Student: How can a small protein grip a site where aromatic and aliphatic side chains sit among arginines and a lysine? It has to cover oily surface while giving those charges polar partners or access to water. The target is an AMMECR1 domain-containing protein from Lentisphaerota, and the binder is a 71-residue minibinder.

Target sequence: MDNNRFSPEERRQLLNFVRQVITSHLCNGELPEIPAIPHLSEPGACFVTLKDFSGNLRGCIGNIEAFEPLGENLIRNAVNAATEDPRFPAVDWEEFSECTLELSILTSAKPIASPEEFVVGRDGIILRAANRGAVFLPQVAPEQHWDRETTLTYLARKAGLPADAWRNADARLFTFQAEVFGE

Starting binder: MSDEEYKRRFRRLLGELMELLIRESGMSRERAEKDRRMMEKYVIEFQIERVKKVRTVDDAFDLFLLFLPSF

Predicted structure:
Amino acid sequence: MDNNRFSPEERRQLLNFVRQVITSHLCNGELPEIPAIPHLSEPGACFVTLKDFSGNLRGCIGNIEAFEPLGENLIRNAVNAATEDPRFPAVDWEEFSECTLELSILTSAKPIASPEEFVVGRDGIILRAANRGAVFLPQVAPEQHWDRETTLTYLARKAGLPADAWRNADARLFTFQAEVFGE
Amino acid sequence: MSDEEYKRRFRRLLGELMELLIRESGMSRERAEKDRRMMEKYVIEFQIERVKKVRTVDDAFDLFLLFLPSF
Repeated sequence: MDNNRFSPEERRQLLNFVRQVITSHLCNGELPEIPAIPHLSEPGACFVTLKDFSGNLRGCIGNIEAFEPLGENLIRNAVNAATEDPRFPAVDWEEFSECTLELSILTSAKPIASPEEFVVGRDGIILRAANRGAVFLPQVAPEQHWDRETTLTYLARKAGLPADAWRNADARLFTFQAEVFGE
Repeated sequence: MSDEEYKRRFRRLLGELMELLIRESGMSRERAEKDRRMMEKYVIEFQIERVKKVRTVDDAFDLFLLFLPSF
């Protein structure tokens, strides 16, 4: 799994940058400058994840498709994960100071012809059907100890579809990979 | 039903769900308690309209899936 685009030092710089973005947003300060790290001026897509002090999900917003430079997408998703995830209230500074960050830097999603092409642990997975859809990031199924069929079944349910919808001929599956690192 | 009655029902169903996941899916008890507390902290307080629709353990599971990364 050699999707790694960033050195350990560059990963630390990115985590610090995202923390500064959220801190500045919450404190009505100036946004930090995007660091001079390779790939940030290239189109890219990411998810920014906040975890509370207990390690529970606190926010996770991102994009599958790259529509802007990765540095800009990091800023957008950082702010939105902290304040615009509809599952959670916005964090304030005190709560955010106790959160940890995780970044997922994505490859382009590609359609797959059959469920067997989805590899648990390597791939993130997207289901689209009946104007609905859902995504699991690559780390989700391993963290939950799900096999492929279990993951796809729960992906369909997450999308609000019948549990077996991923088997239907009109279901569209896509995979992607992510470079995942956190604080 | 009052909001408090809906919340009590949800807490009970969530507890049943976590025991089911431990037994049937191999989820560790440590992970189940962590997930249960997250759901209680965020879902009950901030998603009452979704909570009111949870009548079964299966309904509770669907809500749990929404609270996995990503949105």

Tutor: Every structure here, and every verdict on binding, is computed rather than measured. Each design is built from and compared with the reference, the best design so far. Substitutions are always in the binder.

Student: What happens with tryptophan in place of Phe61, proline in place of Leu66 and arginine in place of Pro69?

Tutor: A predicted loss. In the reference, Phe61 lies against target Tyr154 and Arg157, Leu66's backbone hydrogen-bonds to target Arg87, and Pro69 meets target Leu57, Cys60 and Val140. The variant cannot be placed reliably, so its contacts are unknown, though proline may distort helix 4.

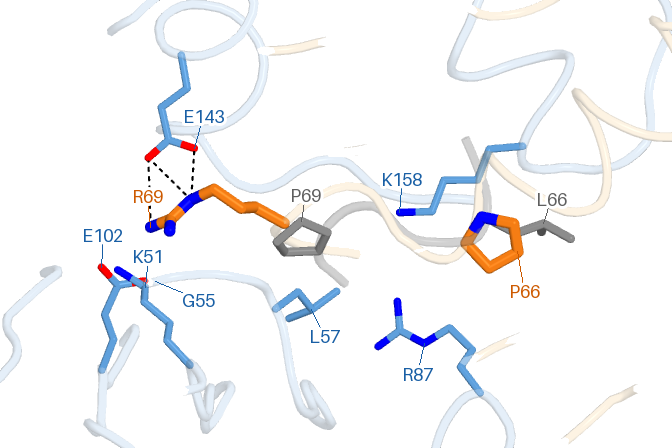
Arginine in place of Pro69 and proline in place of Leu66, with old side chains gray, new ones orange, and target residues including Leu57, Arg87 and Lys158 blue. Each close-up shows one of several predicted models, with close polar atoms joined by dashes; only those that persist from model to model count as bonds in the text.

Student: And alanine in place of Asp62, with phenylalanine in place of Leu65?

Tutor: That is expected to hurt. On helix 4, Asp62 forms a salt bridge with target Arg157, while Leu65 rests on target Trp146 and Tyr154. No dependable arrangement emerges, but alanine cannot pair with a charge, and phenylalanine might crowd those rings.

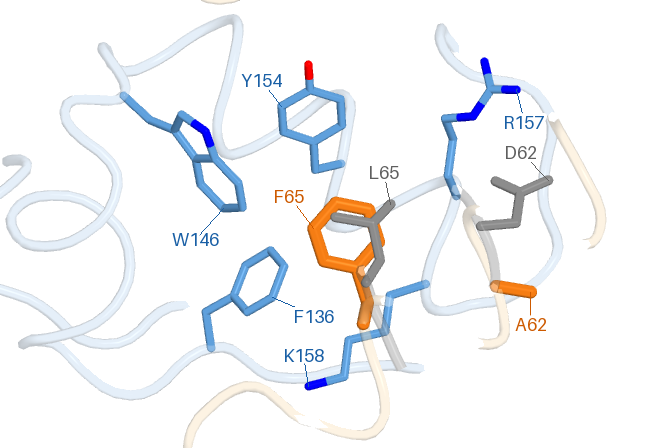
Phenylalanine in place of Leu65 and alanine in place of Asp62, with target Trp146, Tyr154 and Arg157.

Student: What about threonine in place of Tyr42 and aspartate in place of Pro69?

Tutor: Predicted binding is about unchanged, so the reference stays. Thr42 still touches target Phe88 but drops tyrosine's contacts with target Asp52 and Arg58. In the binder's tail, Asp69 pairs with target Lys158 and hydrogen-bonds to target Arg87 and Leu137, while neighbouring Leu68 loses its backbone bonds to that lysine and arginine. These exchanges may cancel.

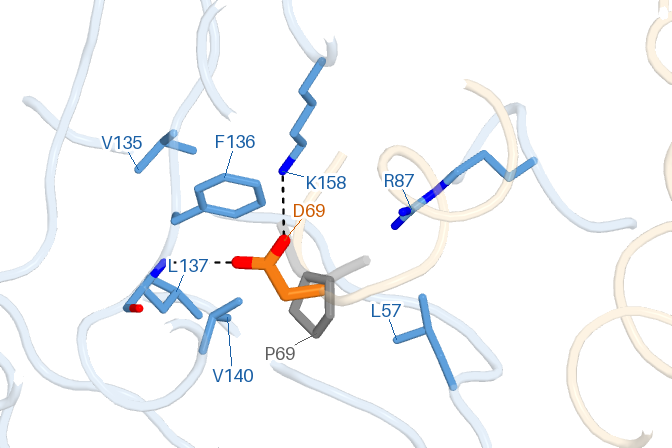
Aspartate in place of Pro69, with target Arg87, Leu137 and Lys158.

Student: Suppose helix 2 has threonine in place of Met38, tyrosine in place of Lys41 and serine in place of Phe46?

Tutor: The combination is predicted to diminish binding. Met38 originally touches target Asn56 and Phe46 touches target Pro89, whereas Lys41 only grazes target Asp52. Shrinking the first two may sacrifice packing, although the new geometry is uncertain.

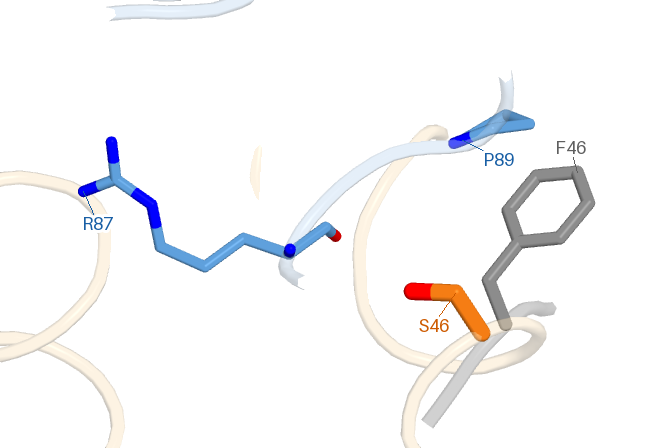
Serine in place of Phe46, overlaid on the reference pose, with target Arg87 and Pro89.

Student: How do glycine in place of Asp35 and asparagine in place of Gln47 fare?

Tutor: They give a predicted loss, with no trustworthy placement. Asp35 has no stable partner, but Gln47 reaches from a loop to the backbone of target Pro86. Asparagine may be too short for that hydrogen bond, and glycine may loosen helix 2.

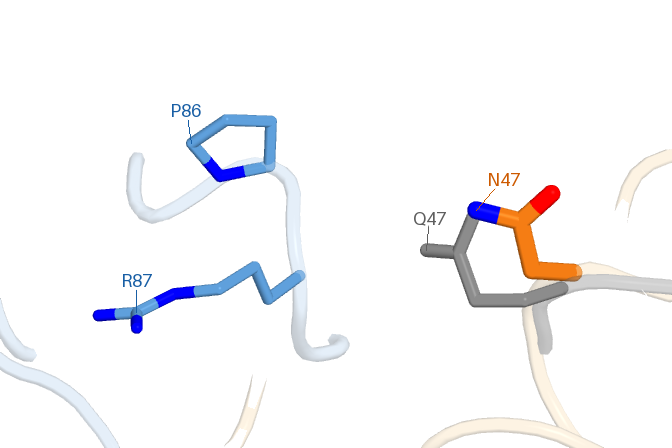
Asparagine in place of Gln47, overlaid on the reference pose, with target Pro86 and Arg87.

Student: What of glutamate in place of Asp58 and proline in place of Ser70?

Tutor: A predicted gain, and this becomes the reference. Glu58 keeps a backbone bond to target Arg157 but loses the salt bridge. Pro70 preserves serine's contacts with target Phe47, Leu137 and Lys158 and adds target Cys60, Val135 and Phe136. Its nonpolar ring plausibly fills this patch and stiffens the tail, though the substitutions are not tested apart.

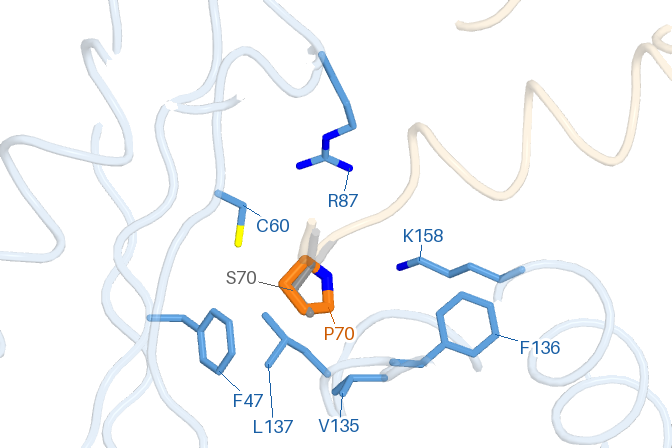
Proline in place of Ser70, with target Phe47, Cys60, Val135 and Leu137.

Student: Then alanine in place of Val43 and tryptophan in place of Phe71?

Tutor: These are expected to help, and both carry forward. Position 43 makes no steady contact either way. Trp71, like phenylalanine, bonds backbone to backbone with target Cys60 and lies against target Ile61, Pro86 and Arg87, while Pro70 loses touch with that cysteine. The larger ring may cover the surface better, but the contacts don't establish why.

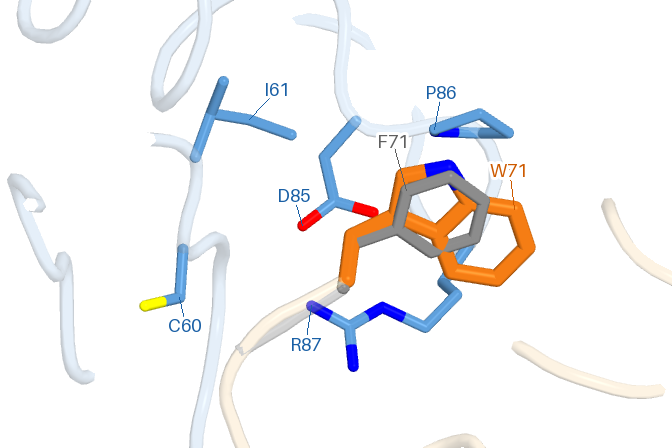
Tryptophan in place of Phe71, with target Cys60, Ile61, Pro86 and Arg87.

Student: What follows from valine in place of Ile22, glutamate in place of Asp35 and proline in place of Ile44?

Tutor: They are predicted to boost binding, and all enter the reference. Positions 22 and 44 have no lasting target contact, and position 35 still just brushes target Asn56. Binder Met38 newly reaches target Phe88. Proline might bend helix 2, but the cause remains unclear.

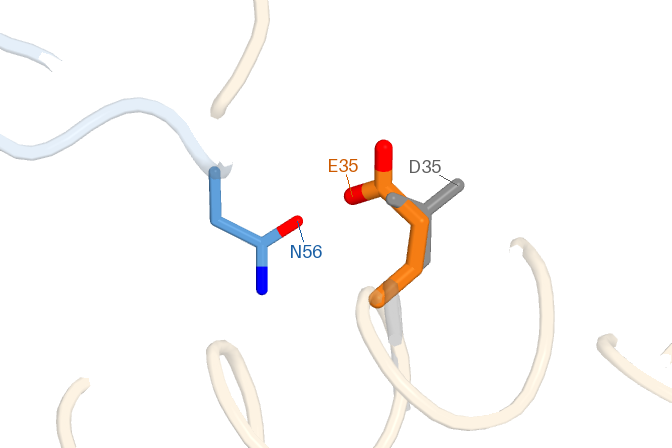
Glutamate in place of Asp35, with target Asn56.

Student: And glutamine in place of Pro70, with leucine in place of Trp71?

Tutor: A large predicted loss. Gln70 hydrogen-bonds to the backbone of target Val135 but gives up packing against that residue and target Leu137. Leu71 loses target Ile61 and the backbone bond to target Cys60. Binder Leu68 and Pro69 also shed contacts, suggesting a less snug tail.

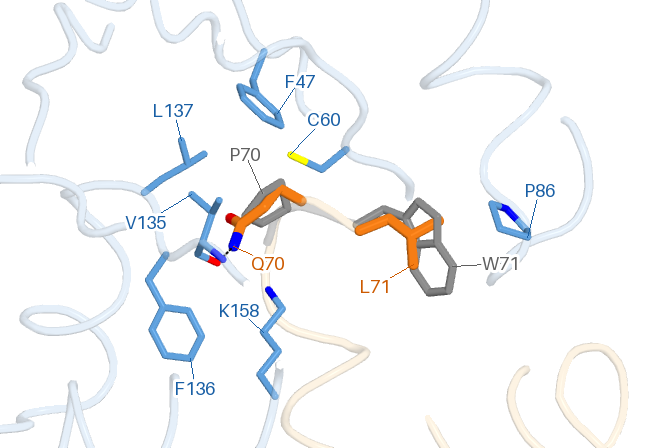
Glutamine in place of Pro70 and leucine in place of Trp71, with target Cys60, Pro86, Val135 and Leu137.

Student: How about glutamine in place of Met38 and leucine in place of Tyr42?

Tutor: That pair is expected to hurt badly. Gln38 keeps target Asn56 but leaves target Phe88. Leu42 still touches that ring, yet lacks tyrosine's hydrogen bond to target Arg58 and contact with target Pro89. Binder Lys34 loses its hydrogen bonds too, so helix 2 may sit less securely.

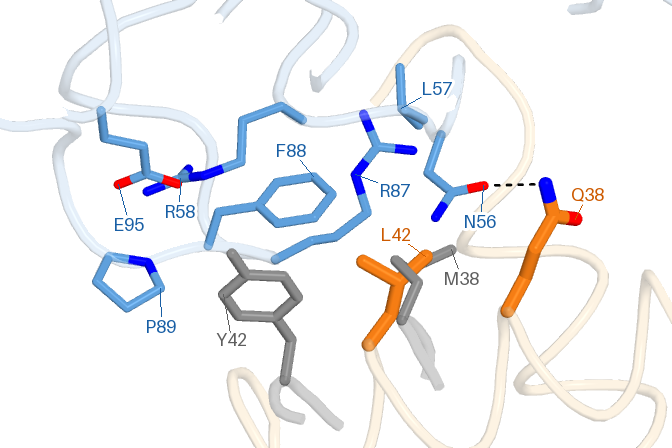
Leucine in place of Tyr42 and glutamine in place of Met38, with target Asn56, Arg58, Phe88 and Pro89.

Student: What if we have aspartate in place of Tyr42 and phenylalanine in place of Leu66?

Tutor: Predicted binding falls sharply, and the binder's position is unresolved. A short, charged side chain probably suits target Phe88 and Pro89 poorly compared with tyrosine. Leu66 bonds to target Arg87 through its backbone, so phenylalanine's effect is harder to infer.

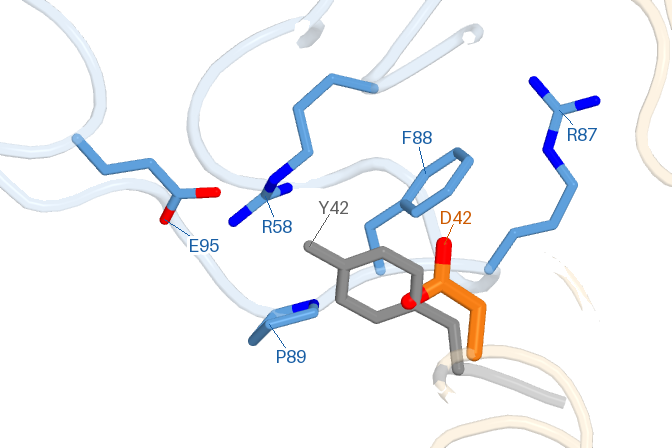
Aspartate in place of Tyr42, overlaid on the reference pose, with target Arg58, Phe88 and Pro89.

Student: Consider methionine in place of Lys34 and aspartate in place of Pro70.

Tutor: They are predicted to diminish binding greatly. Met34 touches target Asn56 but loses the hydrogen bonds to it and target Ser54. Asp70 retains proline's partners and adds a salt bridge to target Lys158, which also trades a backbone bond from binder Leu68 to Pro69. That bridge may not repay the cost of putting charge among nonpolar residues.

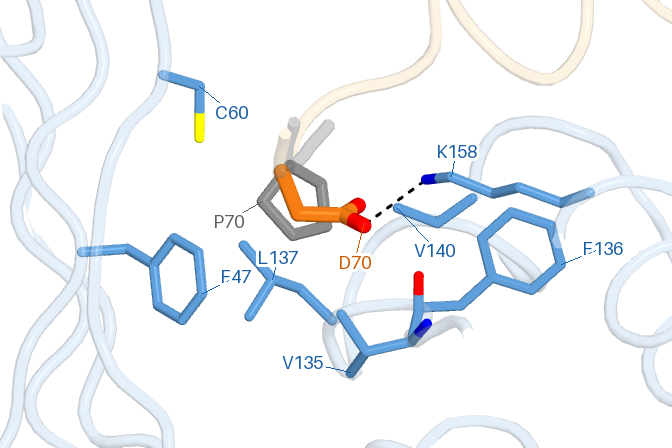
Aspartate in place of Pro70, with target Phe47, Val135, Leu137 and Lys158.

Student: What about aspartate in place of Phe46, glutamine in place of Pro69 and isoleucine in place of Trp71?

Tutor: The result is a predicted loss. Asp46 loses target Pro89, and Gln69 exchanges packing against target Val140 for a hydrogen bond to target Thr49. Ile71, like leucine earlier, misses target Cys60 and Ile61, hinting that an aromatic ring helps seat the terminus.

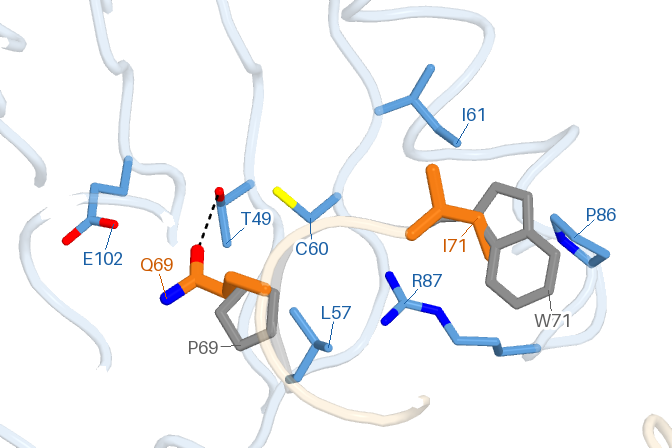
Glutamine in place of Pro69 and isoleucine in place of Trp71, with target Thr49, Cys60, Ile61 and Pro86.

Student: And threonine in place of Lys34, with arginine in place of Glu35?

Tutor: This design is predicted to boost binding and becomes the reference. Thr34 now rests against target Ser54 instead of hydrogen-bonding to it, and adds a side-chain bond to target Asn56 beside its backbone bond. Arg35 also bonds to that asparagine, which glutamate scarcely reached. This polar network may outweigh binder Phe61's lost contact with target Arg157.

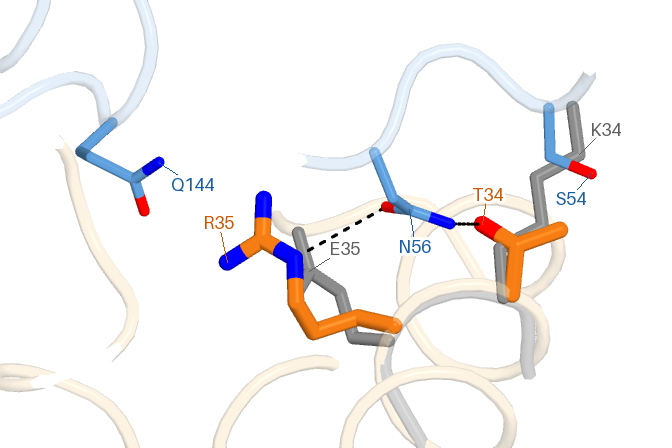
Threonine in place of Lys34 and arginine in place of Glu35, with target Ser54, Asn56 and Gln144.

Student: What do arginine in place of Leu66 and leucine in place of Phe67 do?

Tutor: They are expected to hurt substantially. Both positions still contact target Arg87, but Leu67 loses target Phe88, and binder Gln47 loses its bond to target Pro86. Reduced aromatic packing could be responsible, as could extra positive charge near a basic site.

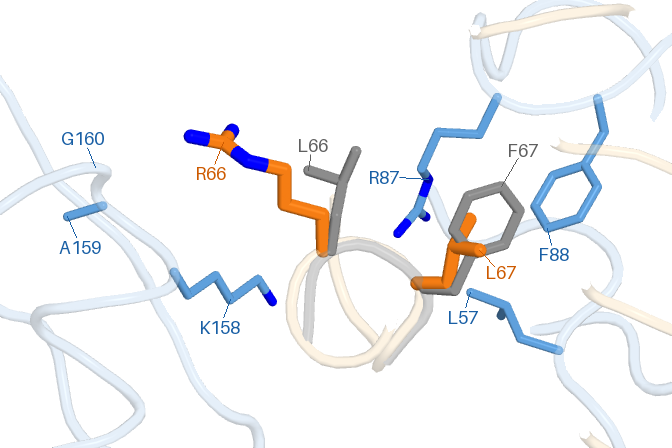
Leucine in place of Phe67 and arginine in place of Leu66, with target Arg87, Phe88 and Lys158.

Student: How about tyrosine in place of Arg35 and phenylalanine in place of Trp71?

Tutor: The predicted loss is large. Tyr35 hydrogen-bonds to target Gln144 instead of Asn56, and binder Thr34 leaves target Ser54. Phe71 keeps tryptophan's partners, while binder Glu58 and Phe61 regain interactions with target Arg157. Either the disturbed polar network or the smaller ring might matter.

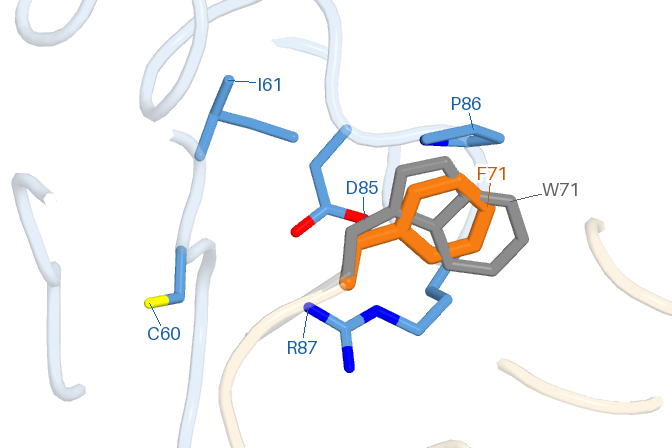
Phenylalanine in place of Trp71, with target Cys60, Ile61, Pro86 and Arg87.

Student: And glutamate in place of Arg35, with serine in place of Pro70?

Tutor: Together they bring a steep predicted loss. Glu35 forfeits the hydrogen bond to target Asn56. Ser70 adds a backbone bond to target Arg87 but loses target Val135 and Leu137. Each undoes part of an earlier predicted gain, and their shares cannot be separated.

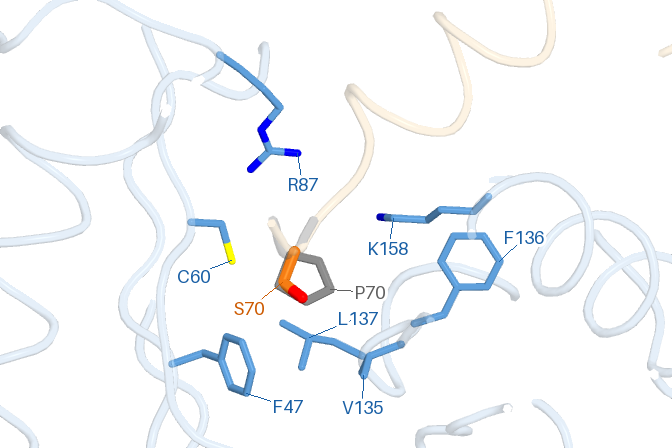
Serine in place of Pro70, with target Phe47, Arg87, Val135 and Leu137.

Student: Which design comes out best overall?

Tutor: The one that introduces Thr34 and Arg35, carrying forward Val22, Ala43, Pro44, Glu58, Pro70 and Trp71. It shows a large predicted gain over the start, with a confidently modelled interface.

Final binder: MSDEEYKRRFRRLLGELMELLVRESGMSRERAETRRRMMEKYAPEFQIERVKKVRTVEDAFDLFLLFLPPW

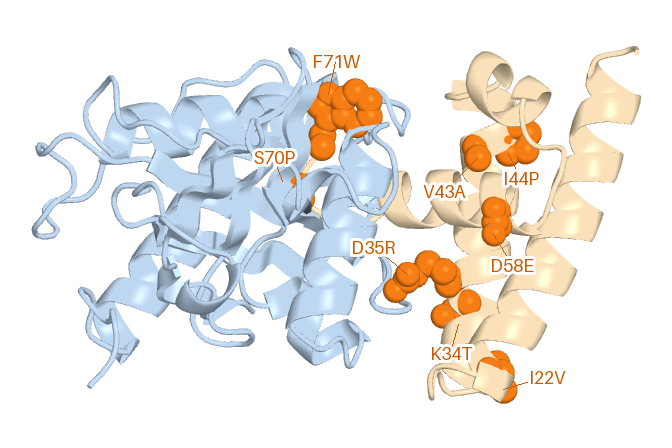
The whole final complex, with the target pale blue, the binder pale orange and side chains that differ from the start as orange spheres.

Student: So what does this target want from a binder?

Tutor: The predictions favor a nonpolar tail whose backbone supplies hydrogen bonds to target Cys60, Arg87 and Lys158. Binder Leu68 and Pro69 provide packing, Pro70 fits against target Phe47, Val135 and Leu137, and a large aromatic at 71 covers target Ile61 and Pro86. On helix 4, they favor acidic Asp62 opposite target Arg157, with hydrophobic Phe61 and Leu65 against target Tyr154. Binder aromatics at 42, 46 and 67 surround target Phe88, Gln47 bonds to the nearby backbone, and polar Thr34 and Arg35 engage target Asn56 alongside Met38.

Because substitutions come in groups, each preference is an inference. The predictions disfavor designs with polar residues at 70, aliphatic ones at 71, or smaller replacements for those aromatics, although threonine at 42 is tolerated alongside aspartate at 69. Avoid assuming that an added hydrogen bond or salt bridge will improve predicted binding, especially where it costs nonpolar packing.